# Substitutions in an antibody Fv modelled against a transcriptional regulator

The site on this transcriptional regulator posed a mixed chemical problem. Its helices and loops placed acidic and basic side chains among small residues and a few leucine and aromatic surfaces, so a binder had to pack closely while accommodating both charges. All structures and binding outcomes were computed, and none was measured.

Target: MGRNHEKLHNNLEEHRKASGYTQQDLSLAADVSRKSINAIENGIYIPSTVLALKIAKTLNCTVEELFELPNLKKH

Starting Fv: VH: QVQLVESGGGVVQPGRSLRLSCAASGFTYTNAYMHWVRQAPGKGLEWVAVMILNVDYKDYVDSVKGRFTISRDNSKNTLYLQMNRLRAEDTAVYYCARKDVGSSRIKGKLDYFIEIVWGQGTTVTVSS VL: DIQMTQSPSSLSASVGDRVTITCRASQGVENFLGWYQQKPGKAPKRLIYAASKLDSGVPSRFSGSGSGTEFTLTISSVQPEDFVTYYCLQEFSWPLTFGGGTKVEIK

Co-folded model of the target and the binder:
């Protein structure tokens, strides 16, 4: 039984769309691959700290706004 | 407040060249899409080209690929459209537009402000 | 390229009427759809972005809905200044493409 089976709650797609970026355009602006952005949004890939910071900076938000642990209370 | 003023339009014969300018004034940020959009007399709007600032990305509508080049002068806040081998079907009013993305938001909310500004247009007439 | 089919190409309405204009995309564009108004001899003016967000200074009688491939601009009570031309624009993929336009005429 794994203790680290939690998955990130992922708000990346919401913030990306609200800011006006397509996946392709965010990949260009944040200097990350579109495949990585898609994989993160679909819950396939958990980003590195550096990648999460680059995306948050580009979207003018915090990492904690984009990614949350599943047990955290929302709002 | 950003303002855009196009210039460089005129009457030219087919096969000739023109260079359009779009001068920006006011405070500008580096994260923007700069567009050219045209409208032939009595017709609808047609997107022509984009330059995404900061990443030097450019793209064009197929009918102008190989003939038109979008560029900018980093020192002058000016966007250019070099139009070579002009054809009668290139006759139109040409607008530039600037769209800011990802630049403003209300902290803690999904409300982002995505501003768009248009110039007043410059007329290109290609006739023999 | 994504084709935008805008309908109708023209319509007639009286002041106070509800007007509905539709755009259909040949491929999904998510919510990357804008609505523009254009008065004769003037640059386009954005009314709606992100399919449903009202641009600053645009009267609340304008609203947008839809996602994916089918989108609607609604004017709940047409005013005299609204008898002009409207365009949708998809901003999902390059090249960007406008709908063919809808001229709203006074009946």
């Amino acid at each position: 039984m794994g203790r680290n089976h939690e998955k990130l709650h992922n708000n990346l797609e919401e913030h990306r769309k609200a800011s006006g970026y397509t996946q392709q355009d965010l990949s260009l602006a944040a200097d990350v691959s579109r495949k990585s952005i898609n994989a993160i949004e679909n819950g396939i890939y958990i980003p590195s700290t550096v990648l999460a910071l680059k995306i948050a900076k580009t979207l003018n938000c915090t990492v904690e706004e984009l990614f949350e642990l599943p047990n955290l209370k929302k709002h | 407040q950003v303002q855009l003023v196009e210039s460089g339009g005129g009457v030219v014969q087919p096969g000739r060249s023109l260079r359009l300018s779009c001068a920006a004034s006011g405070f500008t940020y580096t994260n923007a899409y700069m567009h050219w959009v045209r409208q032939a007399p009595g017709k609808g709007l047609e997107w022509v080209a984009v330059m995404i600032l900061n990443v030097d990305y450019k793209d064009y509508v197929d009918s102008v690929k190989g003939r038109f080049t979008i560029s900018r002068d980093n020192s002058k806040n000016t966007l250019y459209l070099q139009m070579n081998r002009l054809r009668a079907e290139d006759t139109a009013v040409y607008y530039c537009a600037r769209k800011d993305v990802g630049s403003s938001r209300i902290k803690g909310k999904l409300d982002y402000f995505i501003e768009i500004v248009w110039g007043q247009g410059t007329t290109v007439t290609v006739s023999s | 390229d994504i084709q935008m089919t805008q309908s109708p190409s023209s319509l007639s309405a009286s002041v106070g009427d509800r007007v509905t204009i539709t755009c259909r995309a040949s491929q999904g564009v998510e919510n990357f759809l804008g609505w523009y108004q254009q008065k004769p001899g003037k640059a386009p003016k954005r009314l709606i972005y992100a399919a449903s967000k009202l641009d600053s200074g645009v009267p609340s009688r304008f609203s947008g809905s839809g996602s994916g491939t089918e989108f609607t601009l609604t004017i709940s009570s047409v005013q005299p200044e609204d008898f002009v031309t409207y365009y949708c624009l998809q901003e999902f993929s390059w090249p960007l493409t406008f709908g063919g336009g809808t001229k709203v005429e006074i009946k």

Numbering ran sequentially along each chain. Initially, heavy-chain CDR-H3 lay against target E14, H15, A18, S19, Y21, L59, N60 and E65, while CDR-H1 and CDR-H2 reached target D25 and L28. Light-chain CDR-L1 covered target K17 and G20 to T22. Each round was compared with the reference, the best design so far.

## Heavy-chain S104R

Versus the starting design, the S104R variant was predicted to be the stronger binder, and it became the reference. This CDR-H3 serine had only grazed target N60, and arginine made no persistent contact. Heavy-chain L110 moved from target E14 and H15 to C61, and heavy-chain R105 lost its hydrogen bond to the target N60 backbone. Direct contacts did not explain the gain, which may have reflected loop conformation.

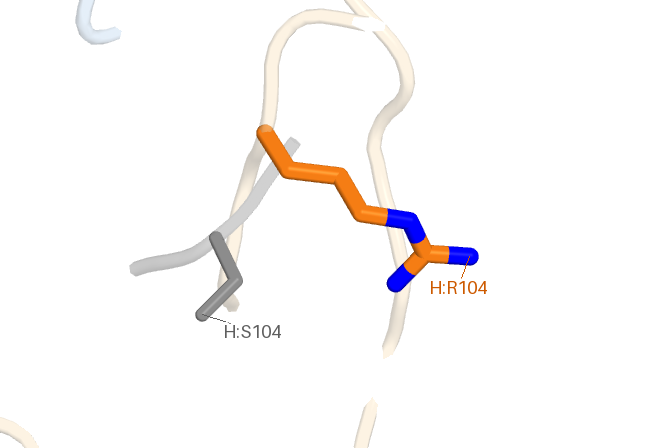
Heavy-chain S104R, with the old side chain gray, the new one orange and no target residue (blue in other close-ups) near enough to draw. Throughout, dashed lines are the polar contacts of just the one model drawn; only those that persist from model to model count as bonds in the text.

## Heavy-chain Y57S + Y112N

Introducing Y57S + Y112N lowered predicted affinity. In CDR-H2, serine largely gave up the tyrosine's packing on target L28. In CDR-H3, asparagine still packed against target A18 and S19 but lost the packing and hydrogen bonds at H15 and L59. Either smaller side chain could have been responsible.

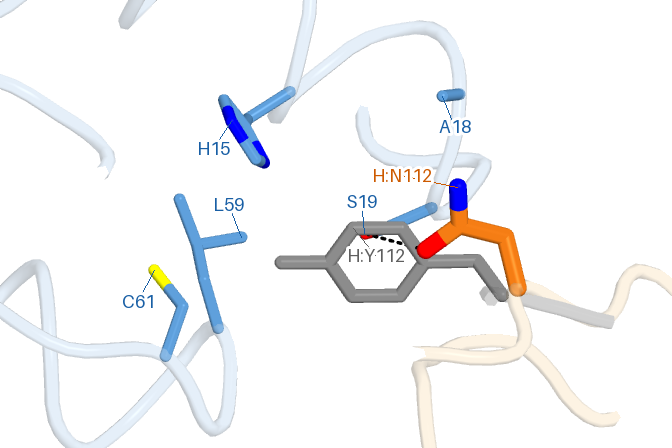
Heavy-chain Y112N beside target H15, A18, S19, L59 and C61.

## Heavy-chain V101H + R105K

The computed effect of V101H + R105K, both in CDR-H3, was unfavorable for binding. Valine had packed on target S19 and Y21; histidine packed on G20 and Y21 and formed hydrogen bonds with S19 and N60. Lysine preserved the salt bridge to target E65. However, heavy-chain Y33 lost its hold on target D25, and heavy-chain L110 left target C61, which perhaps outweighed the new contacts.

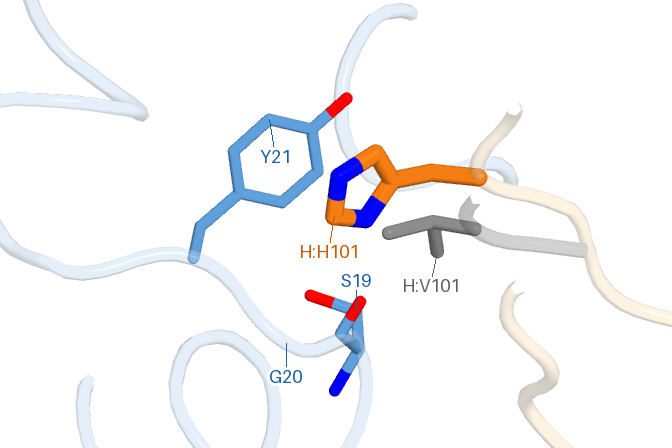
Heavy-chain V101H beside target S19, G20 and Y21.

## Heavy-chain S103E + light-chain F32Y

Set against the reference, this variant showed far inferior predicted binding and could not be placed reliably on the target. Heavy-chain S103 had hydrogen-bonded to target N60, and light-chain F32 had rested on target K17, G20, Y21 and T22. A longer, charged side chain or an added hydroxyl might each have disrupted a close fit.

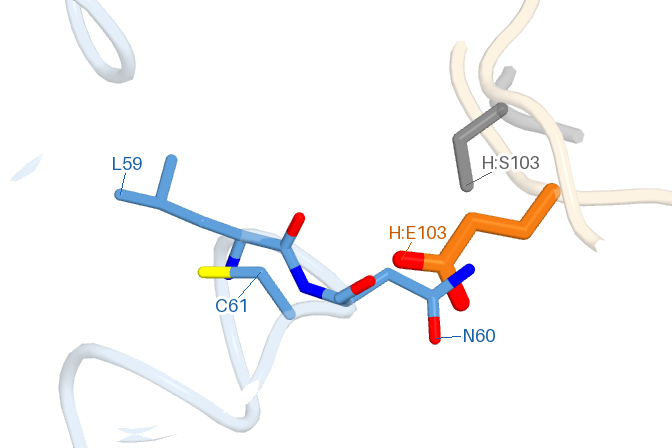
Heavy-chain S103E, overlaid on the earlier pose, beside target L59, N60 and C61.

## Light-chain E30L

The E30L variant was predicted to be a much weaker binder than the reference, and no dependable binding geometry emerged. The CDR-L1 glutamate had formed a salt bridge with target R16, despite lying near the like-charged E13. Leucine could not pair with arginine, suggesting that the attraction mattered more than the repulsion.

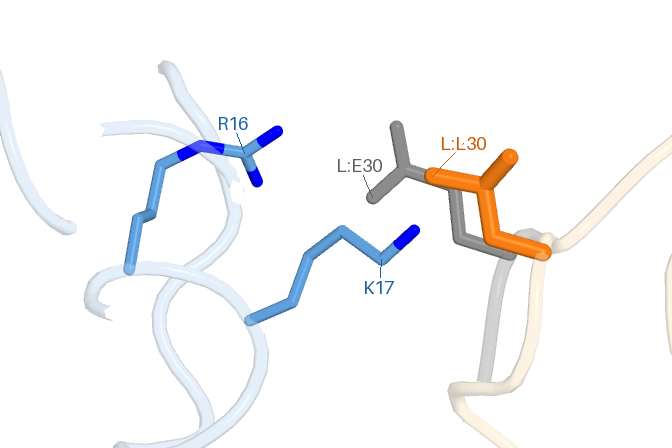
Light-chain E30L, overlaid on the earlier pose, beside target R16 and K17.

## Heavy-chain N31V + Y112L

Introducing N31V + Y112L sharply lowered predicted affinity. In CDR-H1, valine traded a hydrogen bond to target Y21 for packing on L28. Leucine kept only the tyrosine's packing on target L59. The binder shifted, and heavy-chain R105 lost its salt bridge to target E65. Added contacts from heavy-chain Y33 apparently did not compensate.

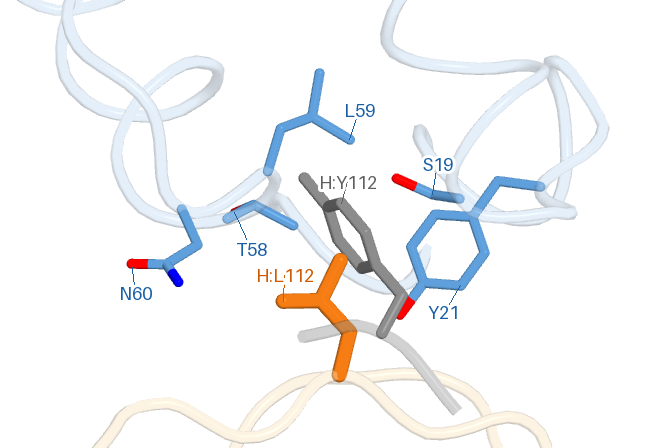
Heavy-chain Y112L, with the old binder overlaid on the new pose, beside target S19, Y21, T58, L59 and N60.

## Heavy-chain V101F + light-chain D55E

The computed effect of this pair was favorable for binding, and both substitutions joined S104R in the reference. Where valine had touched target S19 and Y21, phenylalanine spread across G20, Y21 and D25. A flat ring plausibly suited the surface left open by glycine. Light-chain position 55, in CDR-L2, made no lasting contact before or after, so V101F was the likelier contributor, though it was not tested alone.

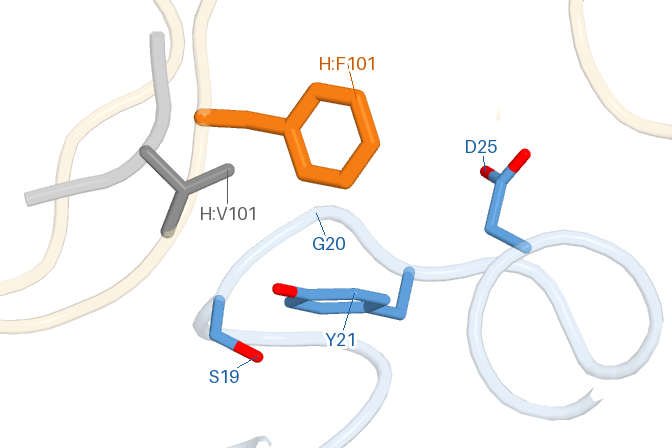
Heavy-chain V101F beside target S19, G20, Y21 and D25.

## Heavy-chain Y112L + light-chain E30D

Against the updated reference, this variant's predicted binding was inferior. Leucine packed on target L59 in place of the tyrosine's contacts with H15, A18 and S19. Aspartate retained the negative charge but lost the salt bridge to target R16 and the packing on K17, probably because it was too short. The two effects could not be separated.

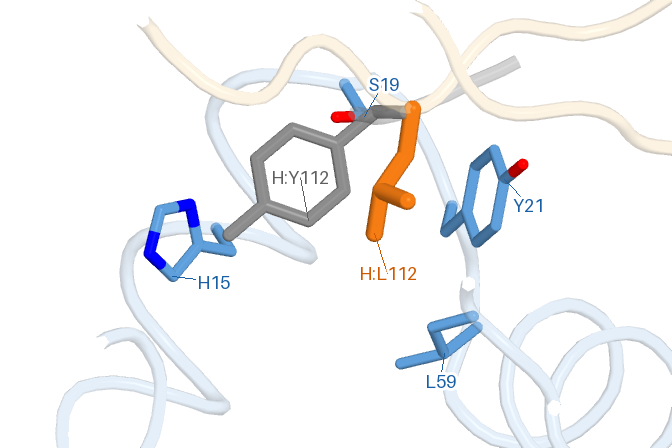
Heavy-chain Y112L, with the old binder overlaid on the new pose, beside target H15, S19, Y21 and L59.

## Heavy-chain G102R + L110I

The G102R + L110I variant was predicted to bind about as well as the reference, which was retained. Arginine lost the glycine's backbone hydrogen bond to target S19, while isoleucine extended packing from target C61 to N60. Heavy-chain Y112 regained target L59, but heavy-chain F101 left target D25. These gains and losses around CDR-H3 may have cancelled.

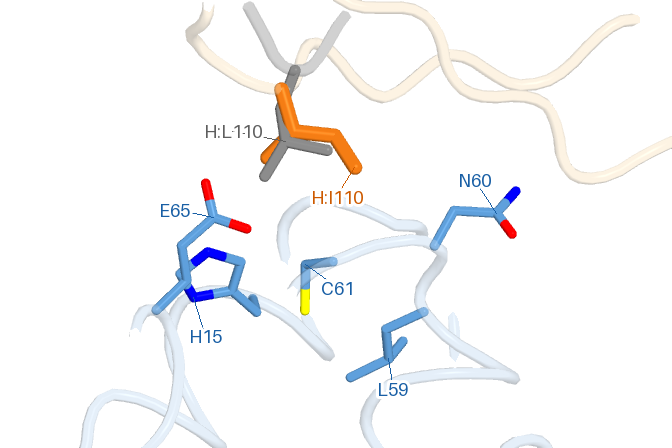
Heavy-chain L110I beside target H15, L59, N60, C61 and E65.

## Heavy-chain D111Y

Introducing D111Y left predicted affinity essentially unchanged, and it was not adopted. Neither side chain engaged the target consistently at this CDR-H3 position, which probably explained its tolerance of a change in both size and charge.

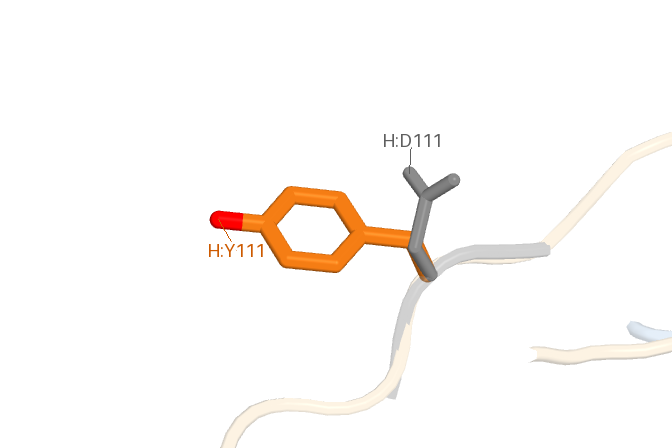
Heavy-chain D111Y, with no target residue near enough to draw.

## Heavy-chain I52M + I106K

The computed effect of I52M + I106K was neutral, and neither was carried forward. In CDR-H2, methionine packed on target L28, which isoleucine had only brushed. Position 106 in CDR-H3 stayed clear of the target. Heavy-chain F101 lost its packing on target D25, possibly offsetting the new hydrophobic contact.

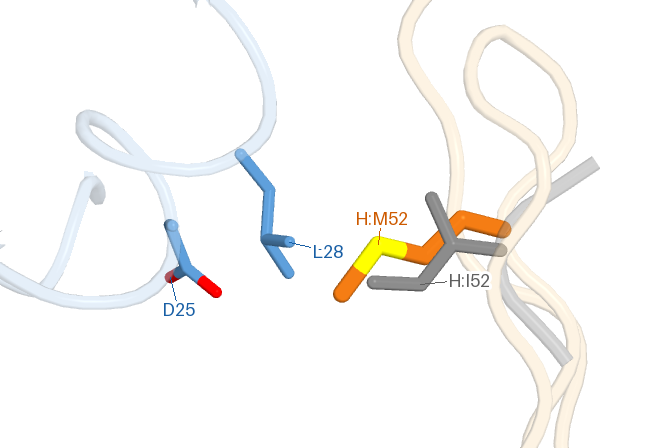
Heavy-chain I52M beside target D25 and L28.

## Heavy-chain F101S + light-chain F32Y

Compared with the reference, this variant had far inferior predicted binding and no reliable placement. Both phenylalanines had packed on target G20 and Y21. Serine removed one ring, and tyrosine added a polar group to the other. F32Y had now appeared in two severe losses, but always with another substitution, so its role remained uncertain.

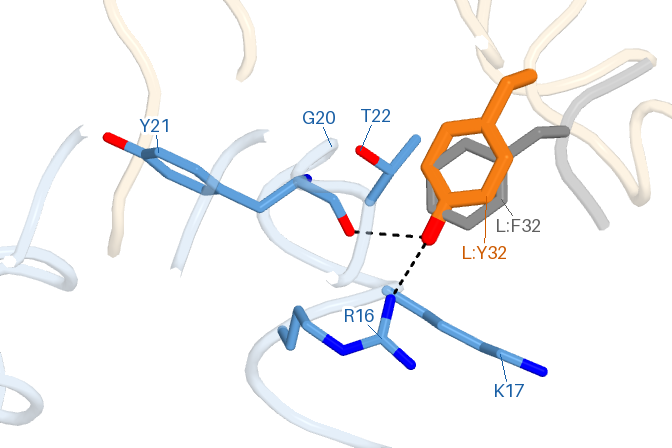
Light-chain F32Y beside target R16, K17, G20, Y21 and T22.

## Heavy-chain R104G

The R104G variant was predicted to be a much weaker binder, although arginine had only skimmed target N60 and glycine made no stable contact. Nearby, heavy-chain F101 lost target G20, and heavy-chain G102 and S103 lost hydrogen bonds to the target S19 and L59 backbones. Heavy-chain R105 gained contacts with target H15 and S19. Arginine's advantage over both serine and glycine suggested that it helped shape CDR-H3.

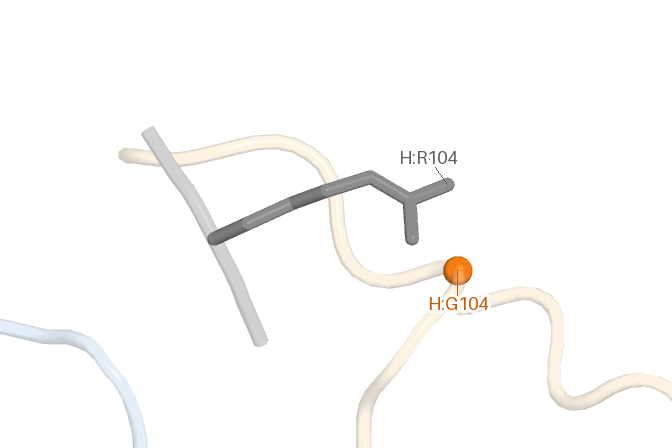
Heavy-chain R104G, with the old binder overlaid on the new pose and no target residue near enough to draw.

## Heavy-chain Y33R + G102Q

Introducing Y33R + G102Q greatly lowered predicted affinity and left the binder's position unresolved. The CDR-H1 tyrosine had both packed on and hydrogen-bonded to target D25, and the glycine had bonded to the target S19 backbone. Because a large residue at 102 had been tolerated alongside L110I, Y33R was the likelier cause, despite offering a charge complementary to D25.

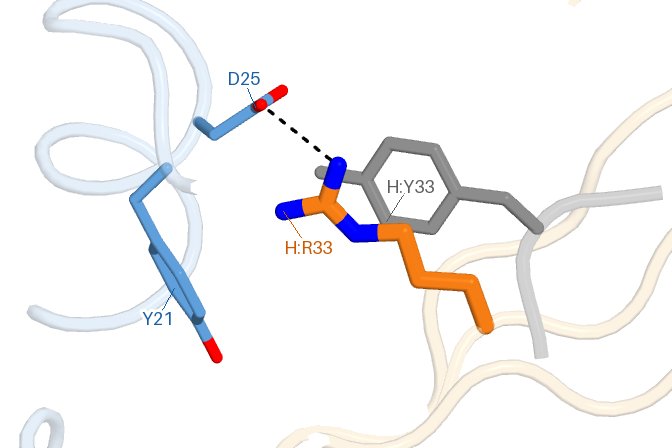
Heavy-chain Y33R beside target Y21 and D25.

## Heavy-chain Y112K

The computed effect of Y112K was strongly unfavorable. Lysine kept the packing on target A18 and S19 and formed hydrogen bonds to S19 and the L59 backbone, but lost the bond to H15. A flexible, charged side chain seemed a poor replacement for a rigid ring with a hydroxyl, consistent with the losses in the asparagine and leucine variants.

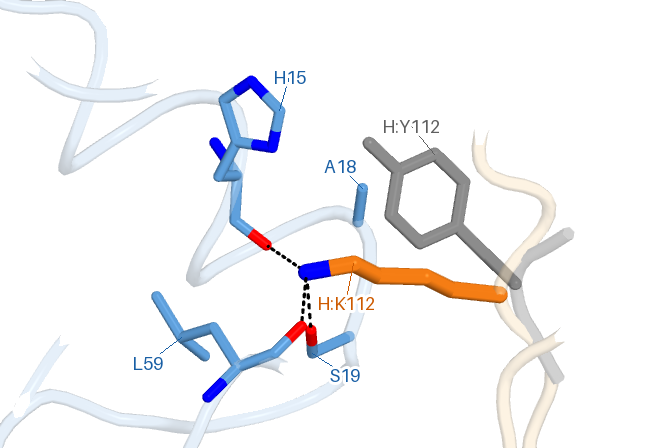
Heavy-chain Y112K beside target H15, A18, S19 and L59.

## Final design and site requirements

The best design carried heavy-chain S104R + V101F and light-chain D55E. Its predicted binding was far better than the starting design's, with moderate confidence in the modelled interface.

Final Fv: VH: QVQLVESGGGVVQPGRSLRLSCAASGFTYTNAYMHWVRQAPGKGLEWVAVMILNVDYKDYVDSVKGRFTISRDNSKNTLYLQMNRLRAEDTAVYYCARKDFGSRRIKGKLDYFIEIVWGQGTTVTVSS VL: DIQMTQSPSSLSASVGDRVTITCRASQGVENFLGWYQQKPGKAPKRLIYAASKLESGVPSRFSGSGSGTEFTLTISSVQPEDFVTYYCLQEFSWPLTFGGGTKVEIK

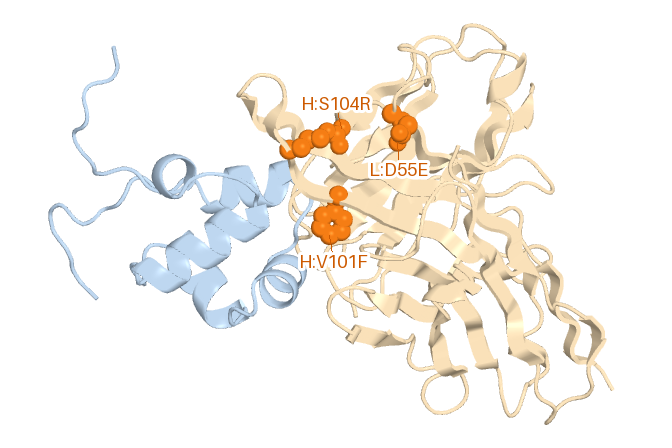
The final complex, with the target pale blue, the binder pale orange and the substituted side chains as orange spheres.

The predictions favored aromatic packing on target G20 and Y21, supplied by heavy-chain F101 and light-chain F32. Single substitutions gave the clearest support to heavy-chain Y112 beside target H15, A18 and S19, light-chain E30 opposite target R16, and heavy-chain R104, whose role appeared indirect. Paired substitutions supported, less directly, heavy-chain Y33 on target D25 and heavy-chain Y57 on target L28. The best model also kept heavy-chain S103 against target L59 and N60, heavy-chain R105 paired with target E65, and heavy-chain L110 on target C61.

Heavy-chain positions 52, 102, 106, 110 and 111 tolerated some change without predicted benefit. The predictions argued against replacing the interface aromatics, removing or shortening the light-chain E30 side chain, or placing glycine at heavy-chain 104.